User: Which surface of chorismate mutase from Actinomycetes does this 83-residue minibinder cover?

Target: MADVLDKTGARTDEAADVITGARERIDALDDRIIGLVQERMAVSAVVQDARIASGGRRVNLSREMEILGHYRGALGKPGTSLAMTLLELCRGRI

Starting binder: SVKFTKEQKKKLERLFNMFKDNLNEKEAEKLDEIYQRLQNDEYSLEELAKKAAASENRVEKFLLFFAVEMAEEVEEAEAAAAQ

Structure prediction before any mutation:
């Protein structure tokens, strides 16, 4: 490759190989995370439909508070932001 | 204006404390102003919906969304009691 440092940030071929291998693993993890989010969106839609069919509300705030707390407990402040994004994706439109 | 229940106000407090940690000082001061007005029952449902739609801050928008949902719960409960 013409520019190993530019592509990897590594100054040795050995480090570049480690980085390239790790990037492949990260790409695979990201594919799995995306798939899990899409599955969560589908399951959330089933839950929302069941609530609406019973005469309830589309959104359950007590449940959303539980989810925010869960992600914050596991991941700290960035976990709160992640959970907000997931809840927004899973509610659909306001 | 909409009068939130004690339980709803406790939820608002928990959300506010959780969210302010994700904000810079200026944003947190703005959120605190909104939070205090929510605790003091100073908004109508219509005002909350307009404010949520107009907000340019993601955390503020999310808190206002919760407030809109809570206000709708109050109005539905009041409508049911009037029947």
């Amino acid at each position: 490759m013409a520019d190993v440092l530019d592509k990897t940030g590594a100054r040795t071929d050995e480090a570049a190989d480690v980085i390239t291998g790790a990037r492949e693993r990260i790409d695979a993890l990201d594919d799995r995370i995306i798939g899990l989010v899409q599955e969560r969106m589908a399951v959330s839609a089933v839950v929302q439909d069941a609530r609406i069919a019973s005469g309830g509300r589309r959104v359950n705030l007590s449940r959303e508070m539980e989810i925010l707390g869960h992600y914050r407990g596991a991941l700290g402040k960035p976990g709160t932001s992640l959970a907000m994004t997931l809840l927004e994706l899973c509610r659909g439109r306001i | 204006s909409v009068k939130f229940t004690k339980e709803q106000k406790k939820k608002l407090e928990r959300l506010f404390n959780m969210f302010k940690d994700n904000l810079n000082e200026k944003e947190a001061e703005k959120l605190d102003e909104i939070y205090q007005r929510l605790q003091n029952d100073e908004y109508s449902l219509e005002e909350l919906a307009k404010k949520a739609a107009a907000s340019e801050n993601r955390v503020e928008k999310f808190l206002l969304f919760f407030a809109v949902e809570m206000a709708e719960e109050v109005e539905e409960a009041e409508a049911a009691a009037a029947q």

Model: It covers a mostly helical face, where the target's hydrophobic L61, M65, L68 and M84 are bordered by charged R57, R72, K77, E88 and R91. The binder meets it with helices 1 and 4. All structures and outcomes here come from computation rather than experiment.

User: What does R14->D/D21->E do in binder helix 1?

Model: This mutant is predicted to bind better and becomes the parent, the design that further swaps build on. Binder D14 gives up most of the arginine's contact with target M65, while E21 keeps the salt bridge to target R72 and the contact with K77. Binder F19 gains target L68, though M18 loses a backbone hydrogen bond to R72. Neither swap can take the credit alone.

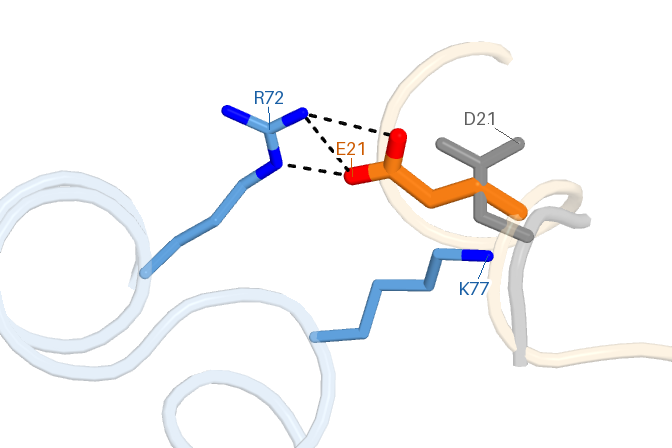
D21->E beside target R72 and K77, with the old side chain gray, the new one orange and target residues blue. Dashes in these pictures mark polar contacts in a single prediction; the text counts only contacts that most of the models share.

User: And E21->H/R58->I?

Model: The calculation strongly disfavors it. In the parent, E21 pairs with target R72, and R58 on helix 4 bonds to target S81, T85 and E88. Losing both sets of polar links may be the cause, but the mutant cannot be placed reliably on the target.

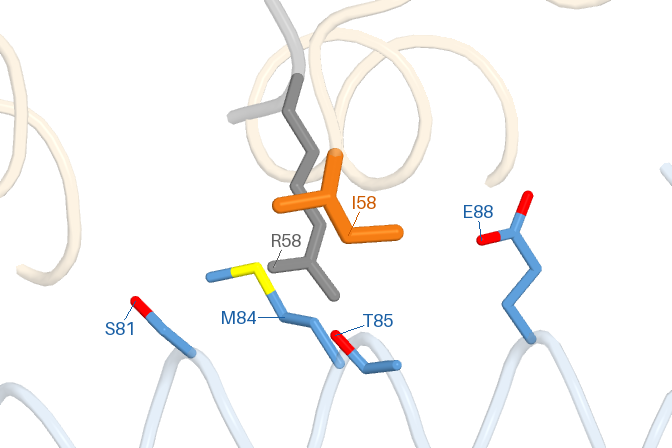
R58->I with target S81, M84, T85 and E88.

User: What about A52->K, in helix 3?

Model: A stronger binder is expected, so K52 is kept. The alanine has no lasting contact, whereas the longer lysine just reaches I94 in a target loop. Binder R58 also loses its hydrogen bond to the target S81 backbone, so the contacts hardly explain the gain.

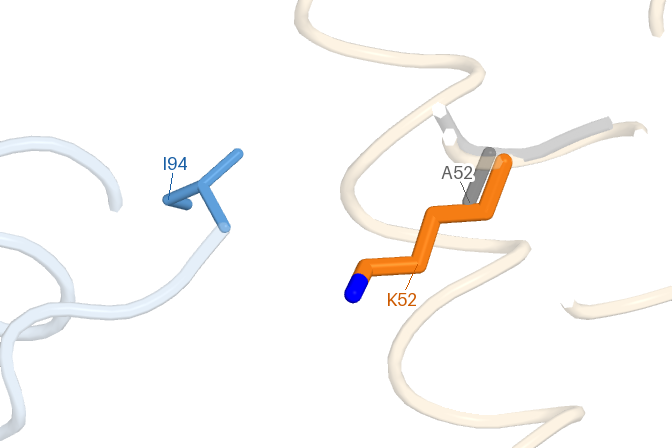
A52->K near target I94.

User: How does R58->Q fare?

Model: Predicted binding is about the same, and the parent stays. Glutamine loses the salt bridge to target E88 but still lies against M84 and hydrogen-bonds to T85. Binder N22 gains hydrogen bonds to target K77 and S81, which may compensate.

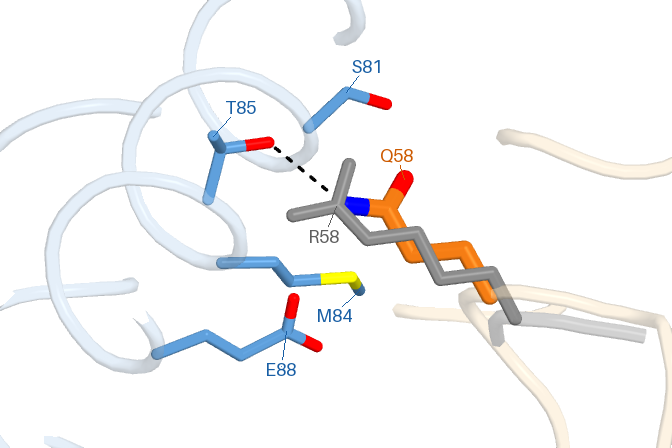
R58->Q with target S81, M84, T85 and E88.

User: What happens with M70->R, in helix 4?

Model: It is predicted to bind far worse. Both side chains rest on target L61, and binder F66 even adds target L68, so lost contacts are not the explanation. Placing a charge against a hydrophobic leucine is probably costly.

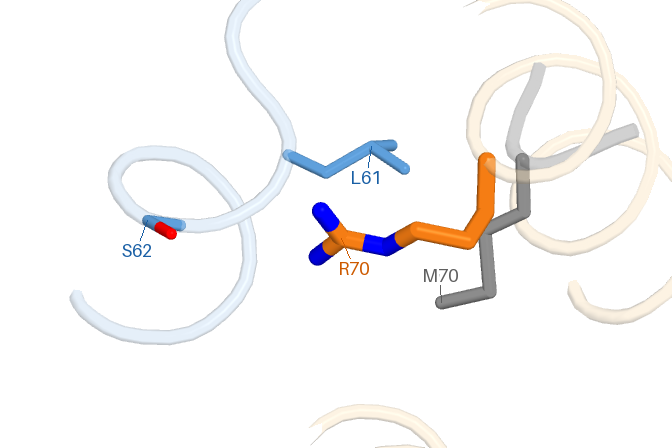
M70->R beside target L61 and S62.

User: And A82->E, near the binder's C-terminus?

Model: The calculation has no real preference. Neither residue holds a contact with the target, and binder E73 slipping off target R57 has no evident cost.

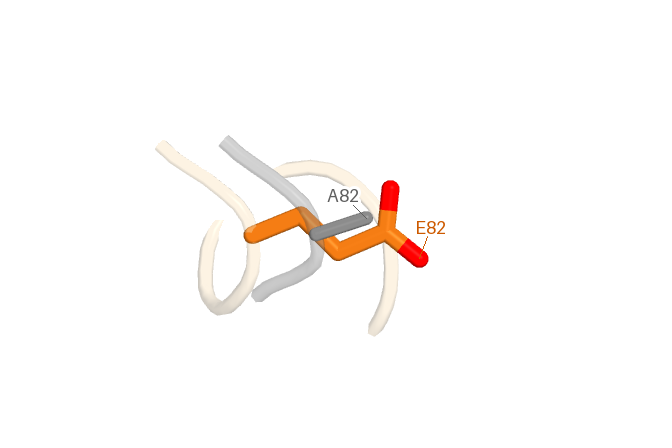
A82->E, with no target residue close enough to draw.

User: What about E72->D, in helix 4?

Model: This mutant is expected to bind much like the parent, which keeps E72. The shorter aspartate still forms the salt bridge to target loop residue R57 and also lies against it.

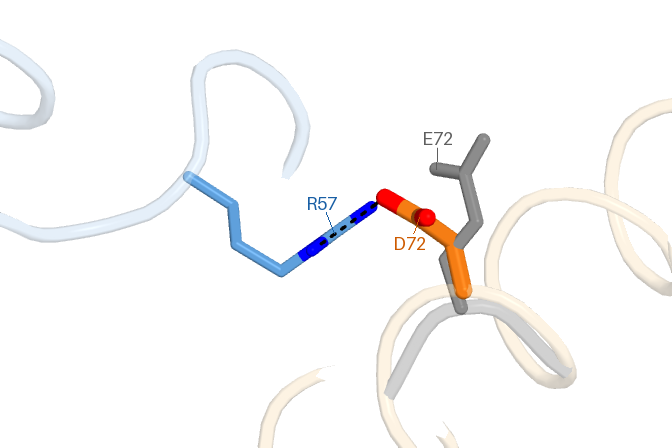
E72->D beside target R57.

User: What does K11->M do in helix 1?

Model: It is favored by the calculation and becomes the parent. Lysine hydrogen-bonds to target S62 and touches M65; methionine trades that bond for packing across L61, S62 and M65. A flexible, nonpolar chain plausibly suits this greasy patch. Elsewhere, binder F66 gains target E64 and F19 loses L68.

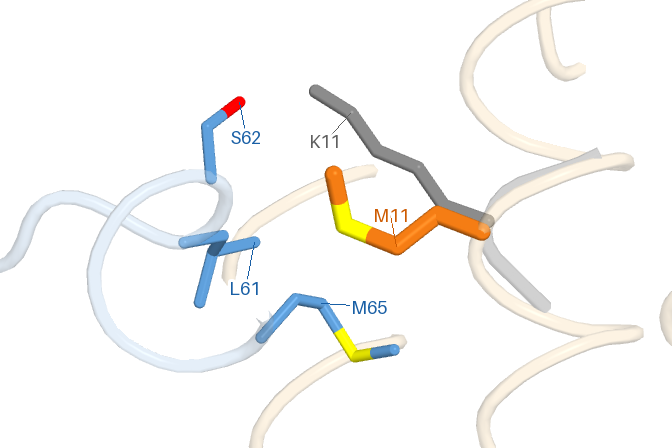
K11->M with target L61, S62 and M65.

User: And V59->Y, in the binder's helix 4?

Model: The mutant is predicted to bind better, and Y59 is carried forward. Valine only grazes target M84, while tyrosine settles against it, and binder R58 gains a hydrogen bond to target S81 while packing less on T85. Aromatic rings pair well with methionine, which may account for the gain.

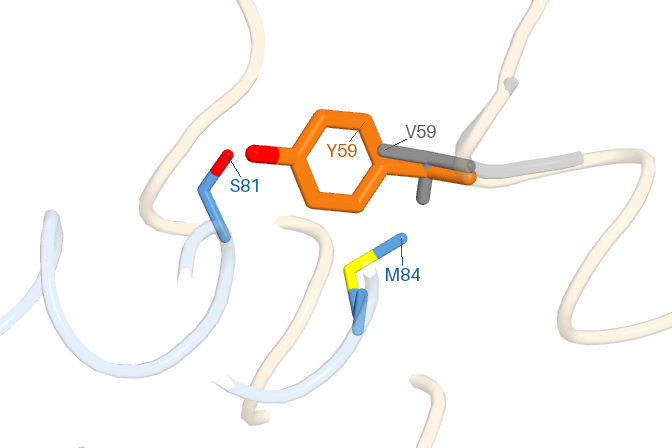
V59->Y near target S81 and M84.

User: How about M11->S/R58->N?

Model: This one is expected to be a weaker binder. Serine leaves target L61 and S62 and only brushes M65. Asparagine loses the links to target S81, T85 and E88 and scarcely reaches M84. Both look too short, though their effects cannot be separated.

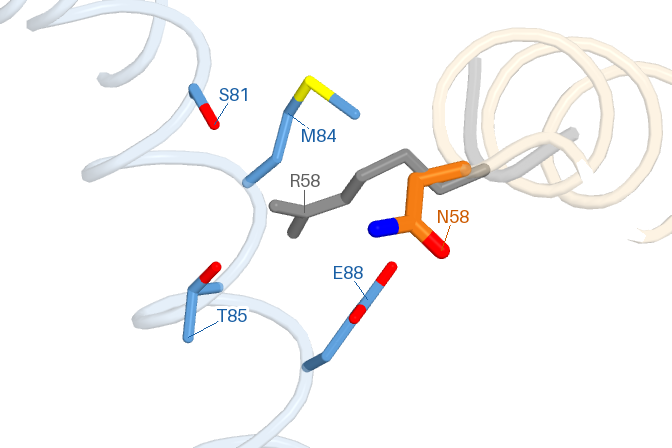
R58->N with target S81, M84, T85 and E88.

User: And R58->T/E73->W, both in helix 4?

Model: The pair is disfavored by the calculation. Threonine also drops the bonds to target S81, T85 and E88, keeping only a faint touch on M84. Tryptophan stays against target R57 but cannot form glutamate's salt bridge, and binder F65 loses target I94. Either swap could be responsible.

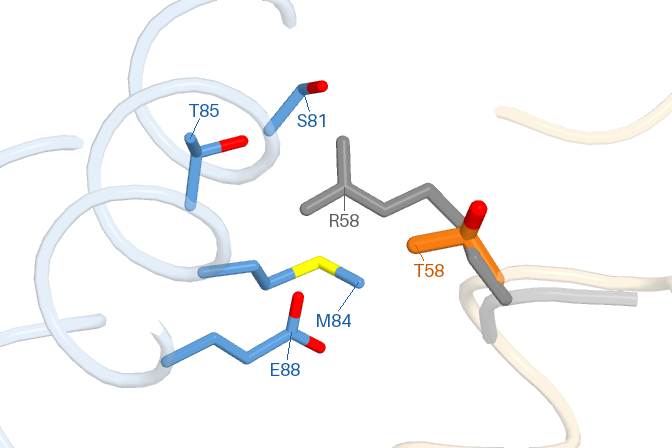
R58->T with target S81, M84, T85 and E88.

User: What does F65->A do in the same helix?

Model: Little change in binding is predicted, so F65 stays. The ring covers target V59, R91 and I94, whereas alanine meets only I94, and binder M18 picks up target R72. The contacts do not show why losing so much packing costs so little.

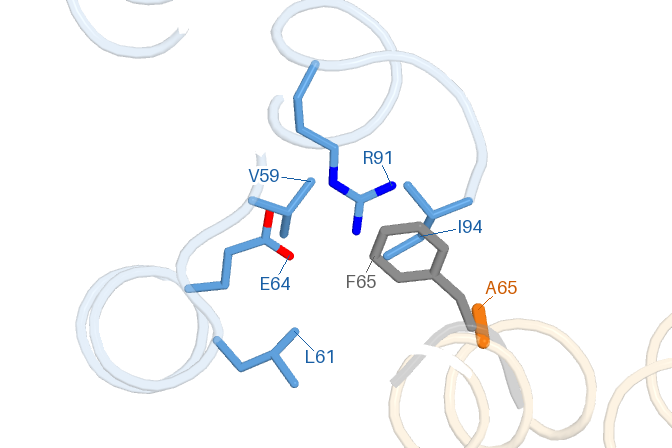
F65->A among target V59, L61, E64, R91 and I94.

User: What about Y59->L?

Model: Leucine is predicted to bind worse. It still sits against target M84, but binder R58 loses its hydrogen bond to target S81 and F65 loses I94, although M18 gains R72. Taken with valine, this suggests that the site prefers a broad ring to an aliphatic chain.

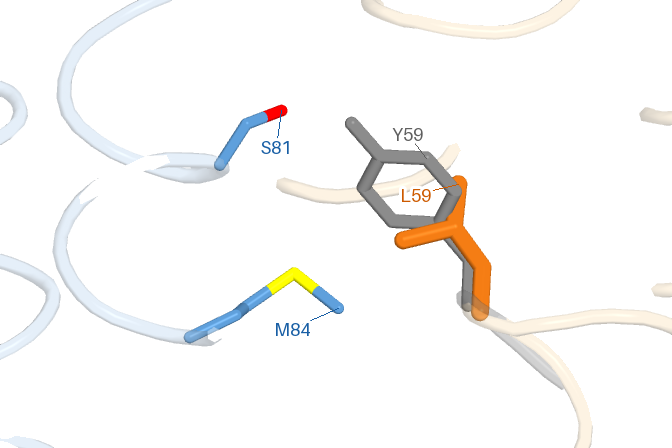
Y59->L near target S81 and M84.

User: And M11->F/L15->F, in helix 1?

Model: A much weaker binder is expected. F11 keeps target S62 but loses L61 and M65, while F15 keeps M65 and adds L68. Binder F66 shifts from target M65 to L68, as D14 and M18 move onto M65. Two rigid rings may crowd this patch, but neither is tested alone.

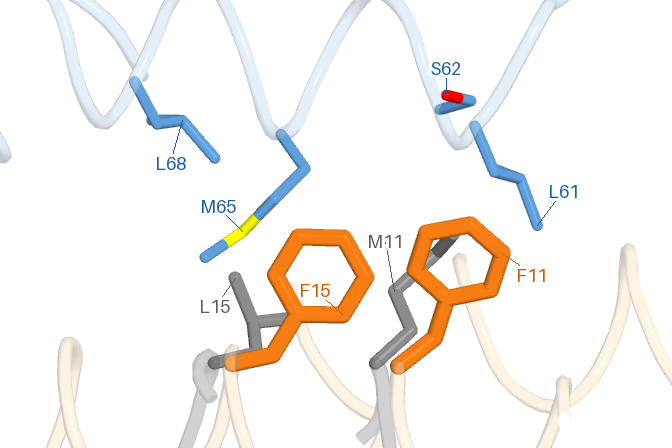
M11->F/L15->F with target L61, S62, M65 and L68.

User: How does D14->A fare?

Model: It comes out level with the parent in the calculation. Both residues merely skim target M65, so the negative charge here seems to add little.

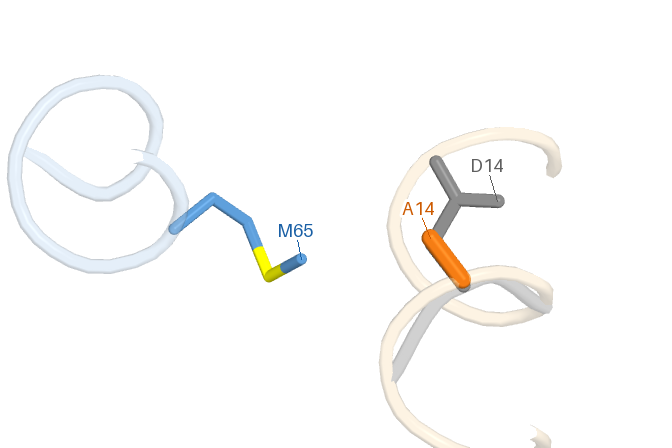
D14->A beside target M65.

User: And E72->K?

Model: Binding is predicted to stay about the same. Lysine gives up the salt bridge to target R57, binder F62 loses target E88, and M70 loses L61. Binder E69, E73 and E76 also face R57 and may make this glutamate dispensable.

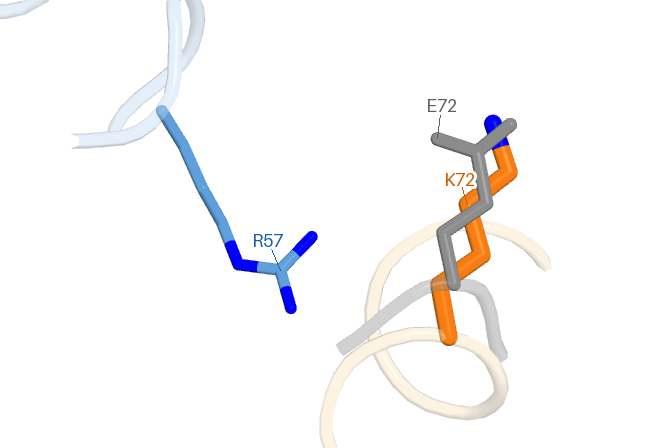
E72->K beside target R57.

User: Which design comes out best, and what does this target want?

Model: The best carries K11->M/R14->D/D21->E/A52->K/V59->Y and is predicted to bind far better than the start, with a confidently modelled interface.

Final binder: SVKFTKEQKKMLEDLFNMFKENLNEKEAEKLDEIYQRLQNDEYSLEELAKKKAASENRYEKFLLFFAVEMAEEVEEAEAAAAQ

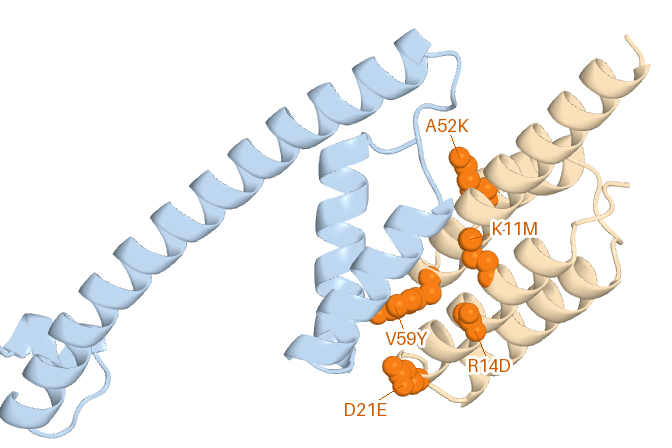
The final complex, with the target pale blue, the binder pale orange and side chains that differ from the start as orange spheres.

The predictions favor a nonpolar center over target L61, M65, L68 and M84: flexible methionine at binder positions 11 and 70, and tyrosine rather than valine or leucine at 59. Binder L15, M18, F19, F62 and F66 complete that center, though none is swapped alone.

Around it, they favor polar side chains with reach. Binder position 58 accepts arginine or glutamine, both of which touch target M84 and hydrogen-bond to T85. Lysine at 52 bonds to the target I94 backbone in the final model, E21 pairs with target R72, and a cluster of glutamates meets target R57. Binder positions 14, 65, 72 and 82 tolerate the single swaps tried.

The predictions argue against arginine at 70 and against paired phenylalanines at 11 and 15. They also lean against short or branched residues at 58, although that evidence comes only from double mutants.